# Mutating a minibinder against a bacterial YdhG-like protein

The target was a bacterial YdhG-like domain-containing protein.

Target sequence: MADAKTKPTAASVDEYLASRATAQQLVDCHAIMAICARVTGHPPVMWGPSIVGFGSYSYRYDSGHSGTSCLTGLAVRGKELVVYLMVEDPAQMELLTRLGKHRRTAACLYLKRLADVDTAVLEQLIAASVADLQRRYPGATPA

Starting binder sequence: MNKLEKLLDRLKETGGIYDGADIMLAYMAYHEWLDETGIDFDEDNPTPEQKASLRDFMVAYLKEL

Predicted complex (target, then binder):
């Protein structure tokens, strides 16, 4: 089988962060990782070459293909940190108004500095996304 | 839904992975594609070659799961 790009690897999270993060980003990454570990109950693991993931869930496509992905995670992308989380509900949208400086999509928060955001709000956003995925995918790894 | 998200949804659909792949997985695939290619990608003006490359990458990335 070819290497799956989204499954856990033995690659070092510390080496990944050292290779990409500035000193400020490294401190921020560790703080975000602590939140993700607390919310999911799992340690950080590299998912492919550039995603630090936490926990896992299994899914099946309409085509019959299946796979796994992490419940949440982060990446260092240039001058921004990315936090992977789903933002779908109106309650999550309300939380975003209180988060602080960010750029976002339906599934990503882009942060320059963790000091720009309320970490309690960030934790609530991550927790809400993880809970939603666990509800959608009942076989997700329990905390 | 922004232009990139519409593109990602269309590429998922043409790859046969539309129902099972959350937009979060699509973004992970997109970010890995950017890393693999090193392209300075203009999300508003993708070339046909870039769209085909991204679609093929996403299909491989998501279906290998």
């Amino acid at each position: 089988m070819a290497d799956a790009k989204t499954k856990p690897t033995a690659a070092s999270v510390d080496e990944y962060l050292a290779s990409r993060a500035t000193a400020q980003q490294l401190v921020d990454c560790h703080a975000i990782m602590a939140i993700c570990a607390r919310v999911t109950g799992h340690p950080p693991v590299m998912w492919g070459p550039s995603i630090v993931g936490f926990g896992s869930y299994s899914y099946r496509y309409d085509s019959g293909h299946s796979g796994t992905s992490c419940l949440t995670g982060l990446a260092v992308r240039g001058k921004e940190l990315v936090v992977y989380l789903m933002v779908e509900d109106p309650a999550q949208m309300e939380l975003l108004t209180r988060l602080g400086k960010h750029r976002r999509t339906a599934a990503c928060l882009y942060l320059k500095r963790l000091a720009d955001v309320d970490t309690a709000v960030l934790e609530q956003l991550i927790a809400a996304s993880v809970a939603d995925l666990q509800r959608r995918y009942p076989g997700a790894t329990p905390a | 839904m922004n232009k990139l998200e519409k593109l990602l949804d269309r590429l998922k659909e043409t790859g046969g992975i539309y129902d099972g792949a959350d937009i979060m997985l699509a973004y992970m695939a997109y970010h890995e594609w950017l890393d693999e290619t090193g392209i300075d990608f203009d999300e508003d003006n993708p070339t046909p070659e870039q769209k085909a490359s991204l679609r093929d990458f996403m299909v491989a990335y998501l279906k290998e799961l």

All structures and mutation effects described here were predicted by a computer model rather than measured.

## The binder's second helix and tail

The E5R/A21K/D35T variant was predicted to bind worse than the starting design, which remained the baseline. In the binder's first helix, R5 lost the hydrogen bond from E5 to the backbone of target A106. In the second, K21 gained packing against target Y57, Y59, L133 and Y137, while T35 kept hydrogen bonding but gave up the salt bridges to target R20 and R77. Removing the acidic side chains may have cost more than the new packing returned.

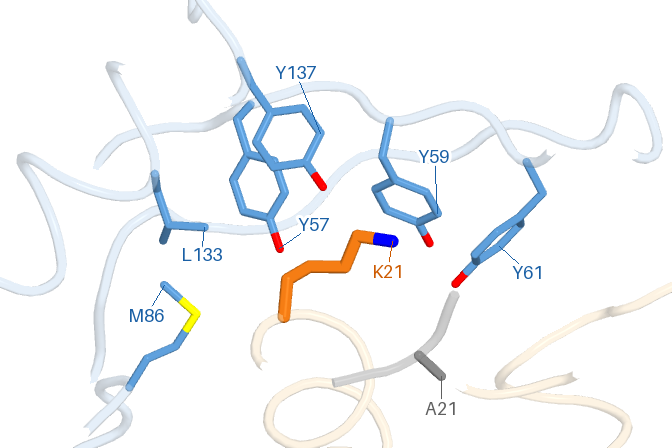
Binder A21K near target Y57, Y59, L133 and Y137, overlaid on the new pose, with the old side chain gray, the new one orange and target residues blue. Dashes in these pictures mark polar contacts in a single prediction; the text counts only contacts that most of the models share.

F41T/Y61F/E64K in the binder produced tighter predicted binding than the baseline. In the tail, K64 lay against target H65 and hydrogen bonded through its backbone to target S63. Binder F61 let go of target K5 and T6, and position 41 had no lasting contact before or after. The pose shifted, and binder E5 gained a salt bridge to target R103, so the benefit may have come from reseating the whole binder. All three mutations entered the baseline.

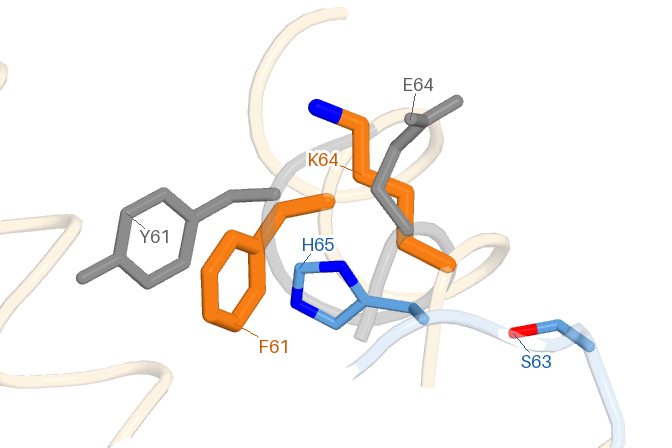
Binder E64K and Y61F, overlaid on the new pose, with target S63 and H65.

## Along the target's strands

Given D9E/H31Y/L34E, the binder was expected to bind far worse than the baseline. Its second-helix H31 had nestled against target R77, V82 and Y84, hydrogen bonding to Y84 and Y110. The larger Y31 retained only the R77 and Y110 contacts. Binder E34 formed a salt bridge with target R77, but E9 held nothing and E5 lost its bridge to target R103. A poor fit at position 31 was one plausible cause.

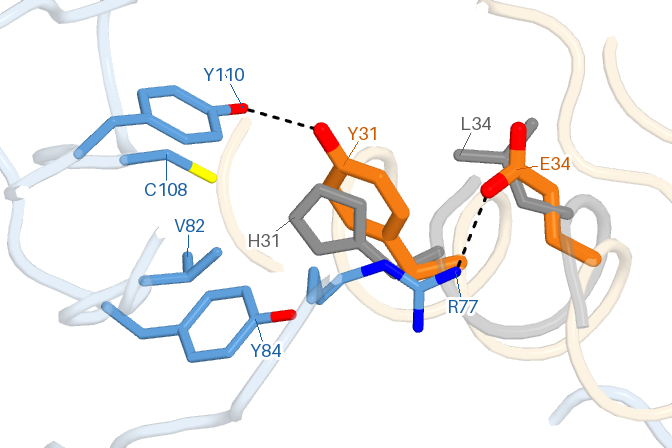
Binder H31Y and L34E beside target R77, V82, Y84 and Y110.

For E5N/A21Y/H31V, the predicted verdict was strongly unfavorable. The model could not place this binder reliably, so its contacts offered no explanation. Chemically, N5 lacked the charge that had paired with target R103, V31 could not reproduce the histidine's hydrogen bonds, and Y21 needed much more room than alanine.

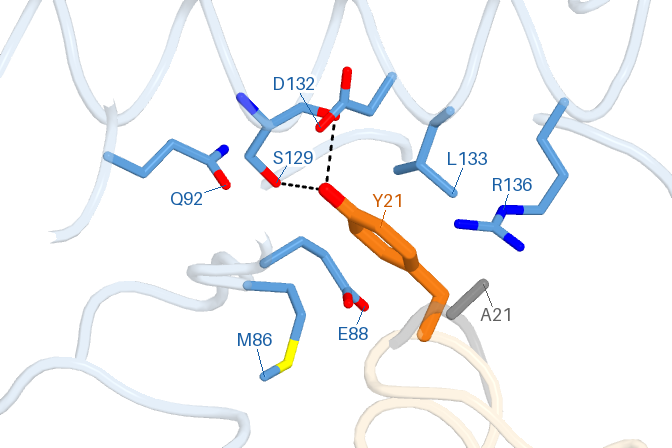
Binder A21Y with target M86, E88, L133 and R136.

## Around the target's loops

Relative to the baseline, L25M/E32L left the predicted association about the same, and neither mutation was kept. On the second helix, M25 added contact with target S69. Binder L32 exchanged the glutamate's hydrogen bonds to target T6 for packing against G48, P49 and I51. This patch seemed to accept a nonpolar side chain, with gains and losses perhaps cancelling.

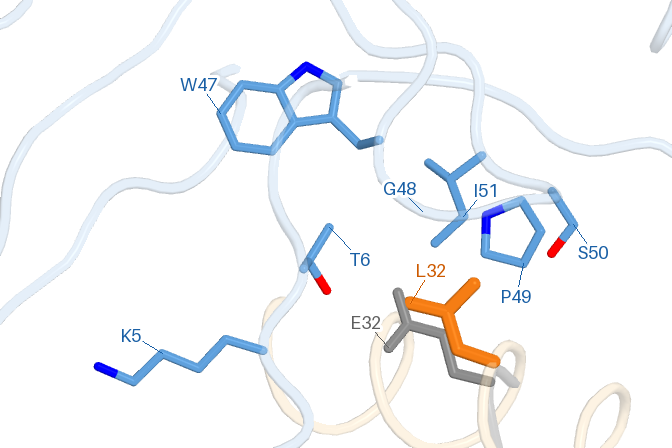
Binder E32L near target T6, G48, P49 and I51.

The E5W/Y27G/L65I variant bound far worse than the baseline in the prediction. Binder W5 rested on target T105 and A107 but lost the polar links to R103 and Y110. Y27G removed a ring that had covered target T105 and C108, and glycine also tends to destabilize helices. Binder I65 still touched target Y61, making the other two mutations the likelier causes.

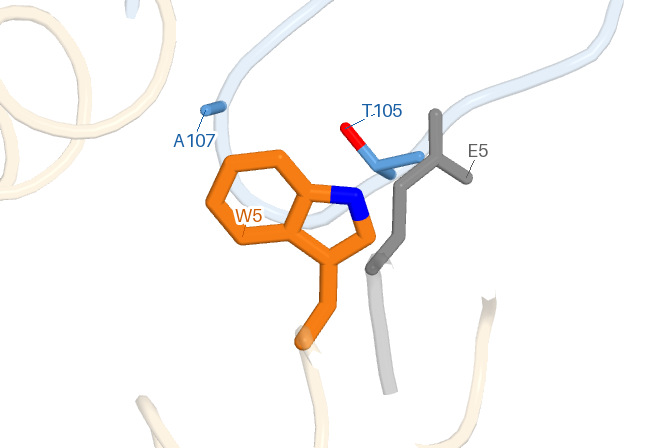
Binder E5W, overlaid on the new pose, with target T105 and A107.

A21V/E32R/D35A, all in the binder's second helix, produced much looser predicted binding than the baseline. No dependable pose emerged, leaving only a chemical inference. Removing two acids and adding an arginine made the helix more positive, which may have suited it poorly to a surface bearing target K5, R20 and R77.

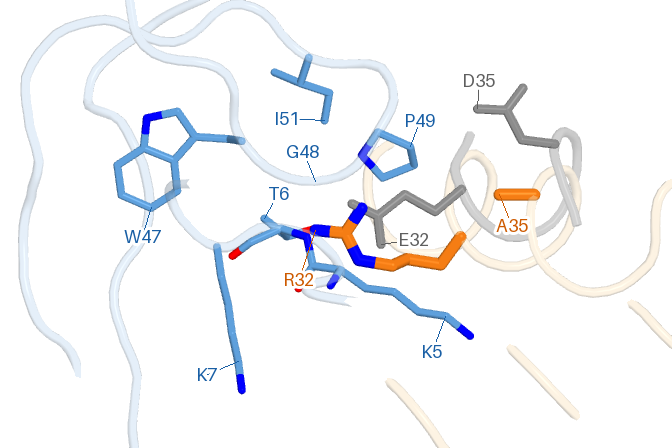
Binder E32R and D35A, overlaid on the baseline pose, with target K5, T6, W47 and P49.

## Near target Y61, R136 and Y137

With A21R/Y27H/E32A, the binder was expected to bind worse than the baseline. Its R21 reached well beyond the alanine, hydrogen bonding to target Y61 and Y137, and H27 added a hydrogen bond to target T105. However, A32 lost the bonds to target T6, and binder L25 parted from target Y61. New contacts at a mutated site did not guarantee a better interface overall.

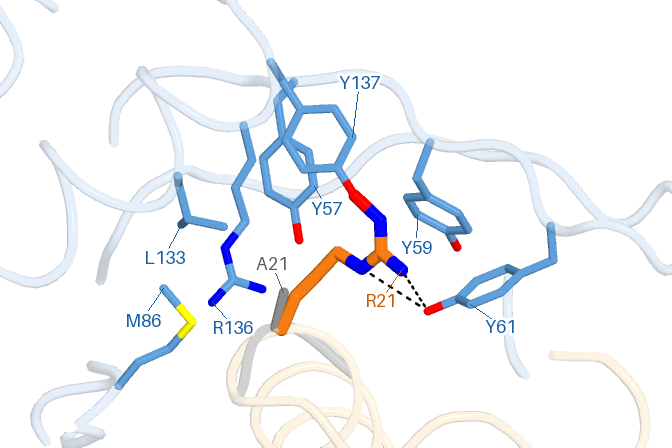
Binder A21R among target Y57, Y61, L133 and Y137.

For E5V/G20R/D22W, the computed verdict was unfavorable. At the start of the second helix, R20 formed salt bridges with target D89 and D132 but also approached the positive R136. Binder W22 stayed against target Y61 without the aspartate's hydrogen bond, and V5 lost the glutamate's hold on target R103, T105 and Y110. Repulsion and lost polar contacts may have outweighed the new bridges.

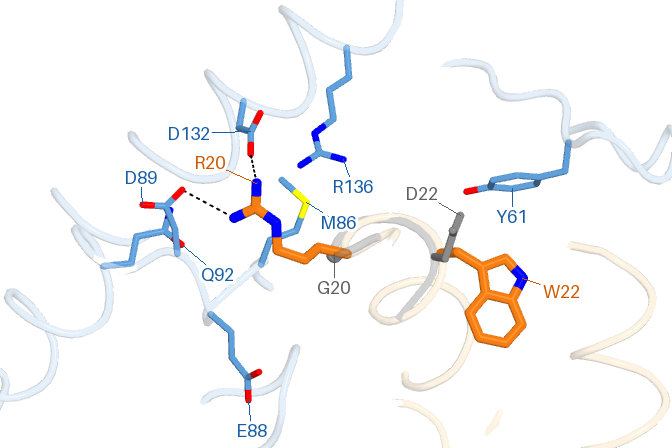
Binder G20R and D22W with target Y61, D89, D132 and R136.

Relative to the baseline, A21P/K64S/L65Q greatly weakened the modelled association. Binder P21 touched target L133, R136 and Y137, but nearby binder D19 lost its salt bridge to R136. In the tail, S64 released target S63 and H65, and Q65 lost the leucine's packing against target Y61. Either a backbone constrained by proline or a loosened tail could have contributed.

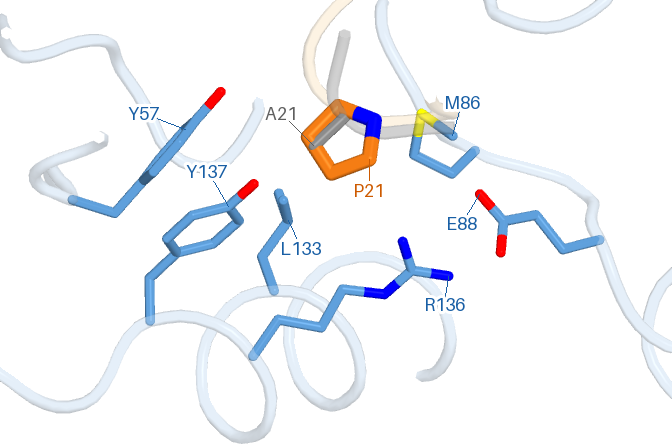
Binder A21P beside target L133, R136 and Y137.

The M58I/A60D/L65M variant was predicted to bind better and became the baseline. The contacts did not explain why: positions 58 and 60 in the third helix had no persistent target partner before or after, and M65 lay against target Y61 as leucine had. An effect on the binder's own fold was possible.

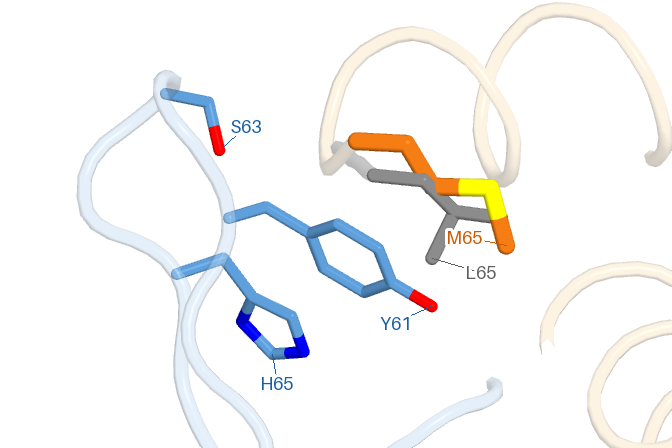
Binder L65M near target Y61, S63 and H65.

## The face of the binder's second helix

L25W/E32H in the binder produced looser predicted binding than this new baseline. W25 kept contact with target Y59, reached T68 and hydrogen bonded to S69, while binder H32 sat against target P49 and I51. Elsewhere, binder D19 lost its salt bridge to target R136. The bulky tryptophan may have disturbed the seating of the helix, although its effect could not be separated from the histidine's.

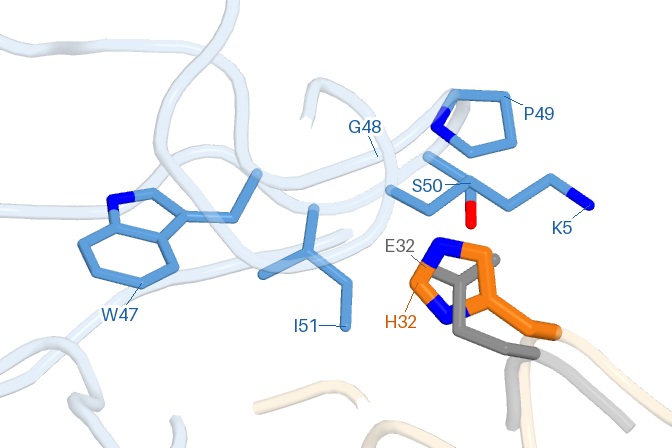
Binder E32H with target K5, P49 and I51.

Given M1Y/A21L, the binder was expected to bind far worse than the baseline. At its N terminus, Y1 only grazed target R103, whereas methionine had rested on T105. Binder L21 found no stable partner where alanine had lightly brushed the target, and the bridge from binder D19 to target R136 disappeared again. Both side chains grew without gaining any packing.

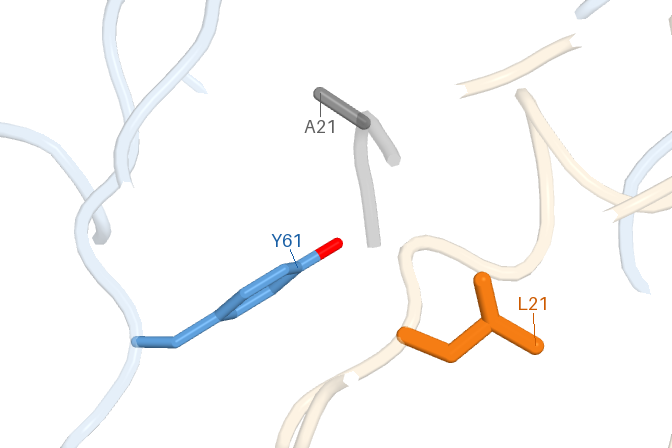
Binder A21L, overlaid on the new pose, with target Y61.

For E32Y/E43K, the predicted verdict was favorable, and both mutations joined the baseline. Binder Y32 lay across target G48, P49 and I51, as leucine had earlier, and also hydrogen bonded to the backbone of W47. A ring tipped with a hydroxyl plausibly suited this mix of nonpolar surface and available backbone. Binder K43, in a loop, made no lasting contact, so tyrosine was the likelier contributor, though it was never tested alone.

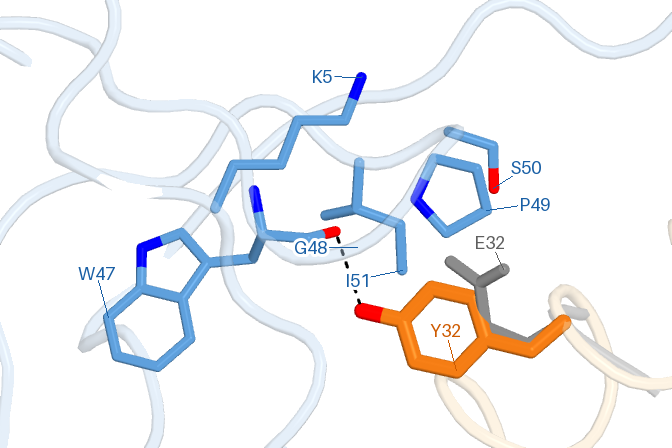
Binder E32Y beside target W47, G48, P49 and I51.

Relative to the updated baseline, L25N/M65R weakened the predicted association. Binder N25 traded the leucine's packing against target Y59 for hydrogen bonds to Y57 and S69, and binder D22 lost its packing against target Y61. R65 in the tail only skimmed the target. Burying a polar amide means stripping away its water, a cost the new bonds may not have repaid.

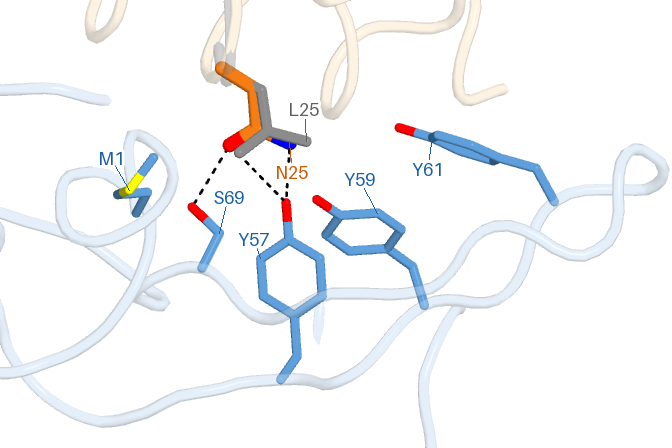
Binder L25N among target Y57, Y59 and S69.

## Around target R77 and Y84

The E5D/D35L/K64Q variant was predicted to bind far worse than the baseline, and it adopted a different pose. Binder D5 kept its charge but no longer engaged the target. L35, unable to bridge to target R20 and R77, ended up against M86, while binder Q64 moved to target R20 and Y84. The lost salt bridges may have been what oriented the binder.

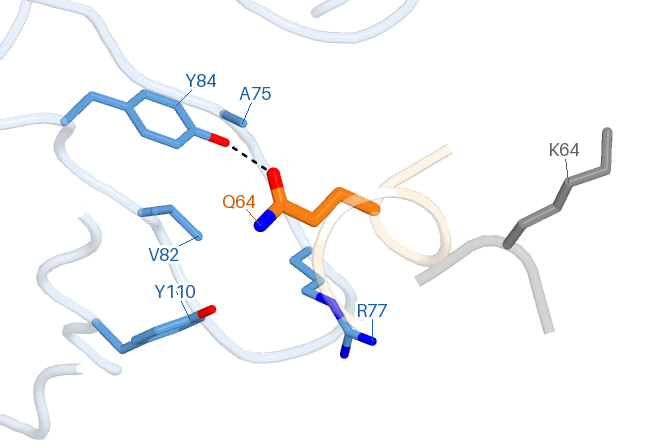
Binder K64Q, overlaid on the new pose, with target R77, V82, Y84 and Y110.

M24H/D35N in the binder produced much looser computed binding than the baseline. The placement was too uncertain to read contacts from. Binder M24 had fitted against target Y84, L85 and A107, a nonpolar site probably less suited to a rigid, polar histidine. N35 preserved the aspartate's shape but removed the charge that had complemented target R20 and R77.

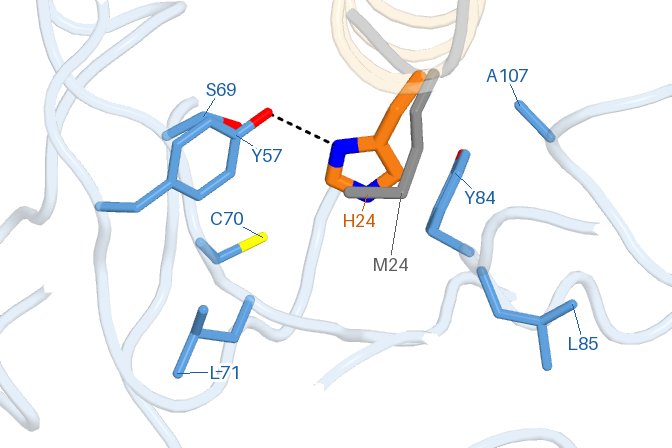
Binder M24H with target L71, Y84, L85 and A107.

With M1E/H31R, the binder was expected to bind far worse than the baseline. Its R31 lost the histidine's hydrogen bonds to target Y84 and Y110 and brought a positive charge close to R77. The pose shifted, binder E1 paired with target R77, and binder Y32 lost its bond to target W47. Repulsion and the competing salt bridge could both have displaced the binder.

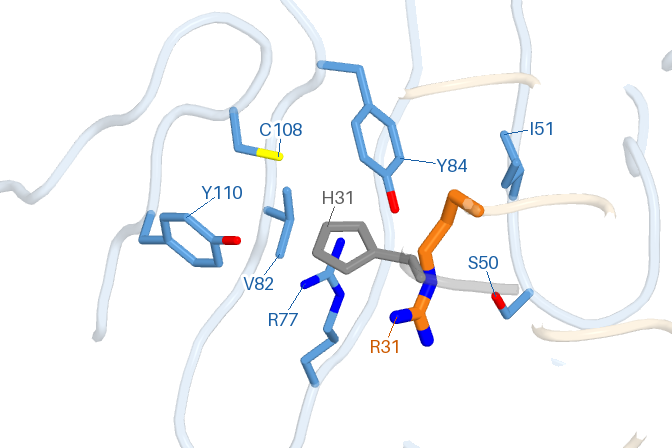
Binder H31R near target I51, R77, Y84 and Y110.

## The whole interface

The best design combined F41T/Y61F/E64K, M58I/A60D/L65M and E32Y/E43K. It was predicted to bind far better than the start, with a confidently modelled interface.

Final binder sequence: MNKLEKLLDRLKETGGIYDGADIMLAYMAYHYWLDETGIDTDKDNPTPEQKASLRDFIVDFLKKM

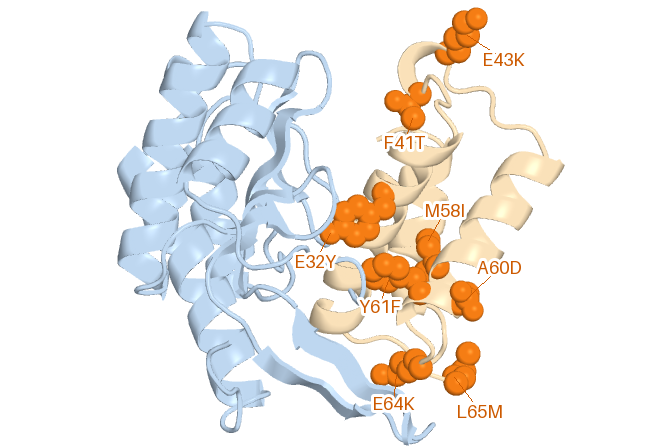
The final complex, with the target pale blue, the binder pale orange and side chains that differ from the start as orange spheres.

The predictions favored a binder whose second helix carried most of the interface. Nonpolar M24 and M28 met target Y84 and its surroundings, L25 met target Y59, and aromatic Y27 covered target T105, A107 and C108. Histidine at binder position 31 hydrogen bonded to target Y84 and Y110, and tyrosine at 32 combined packing with a bond to the backbone of target W47. Around this core, the favored designs paired acids with the target's arginines: E5 with R103, D19 with R136, and D35 with R20 and R77. The binder's tail lysines, K63 and K64, engaged target Y61, S63 and H65.

The predictions disfavored every design that replaced binder E5, A21, Y27, H31 or D35, as well as those with tryptophan or asparagine at 25. Because mutations always came in groups, these preferences remained inferences. On that evidence, the model favored keeping alanine at 21 and a medium-sized nonpolar residue at 25, avoiding positive charges beside target R77 and R136, and preserving the existing salt bridges when adding new contacts.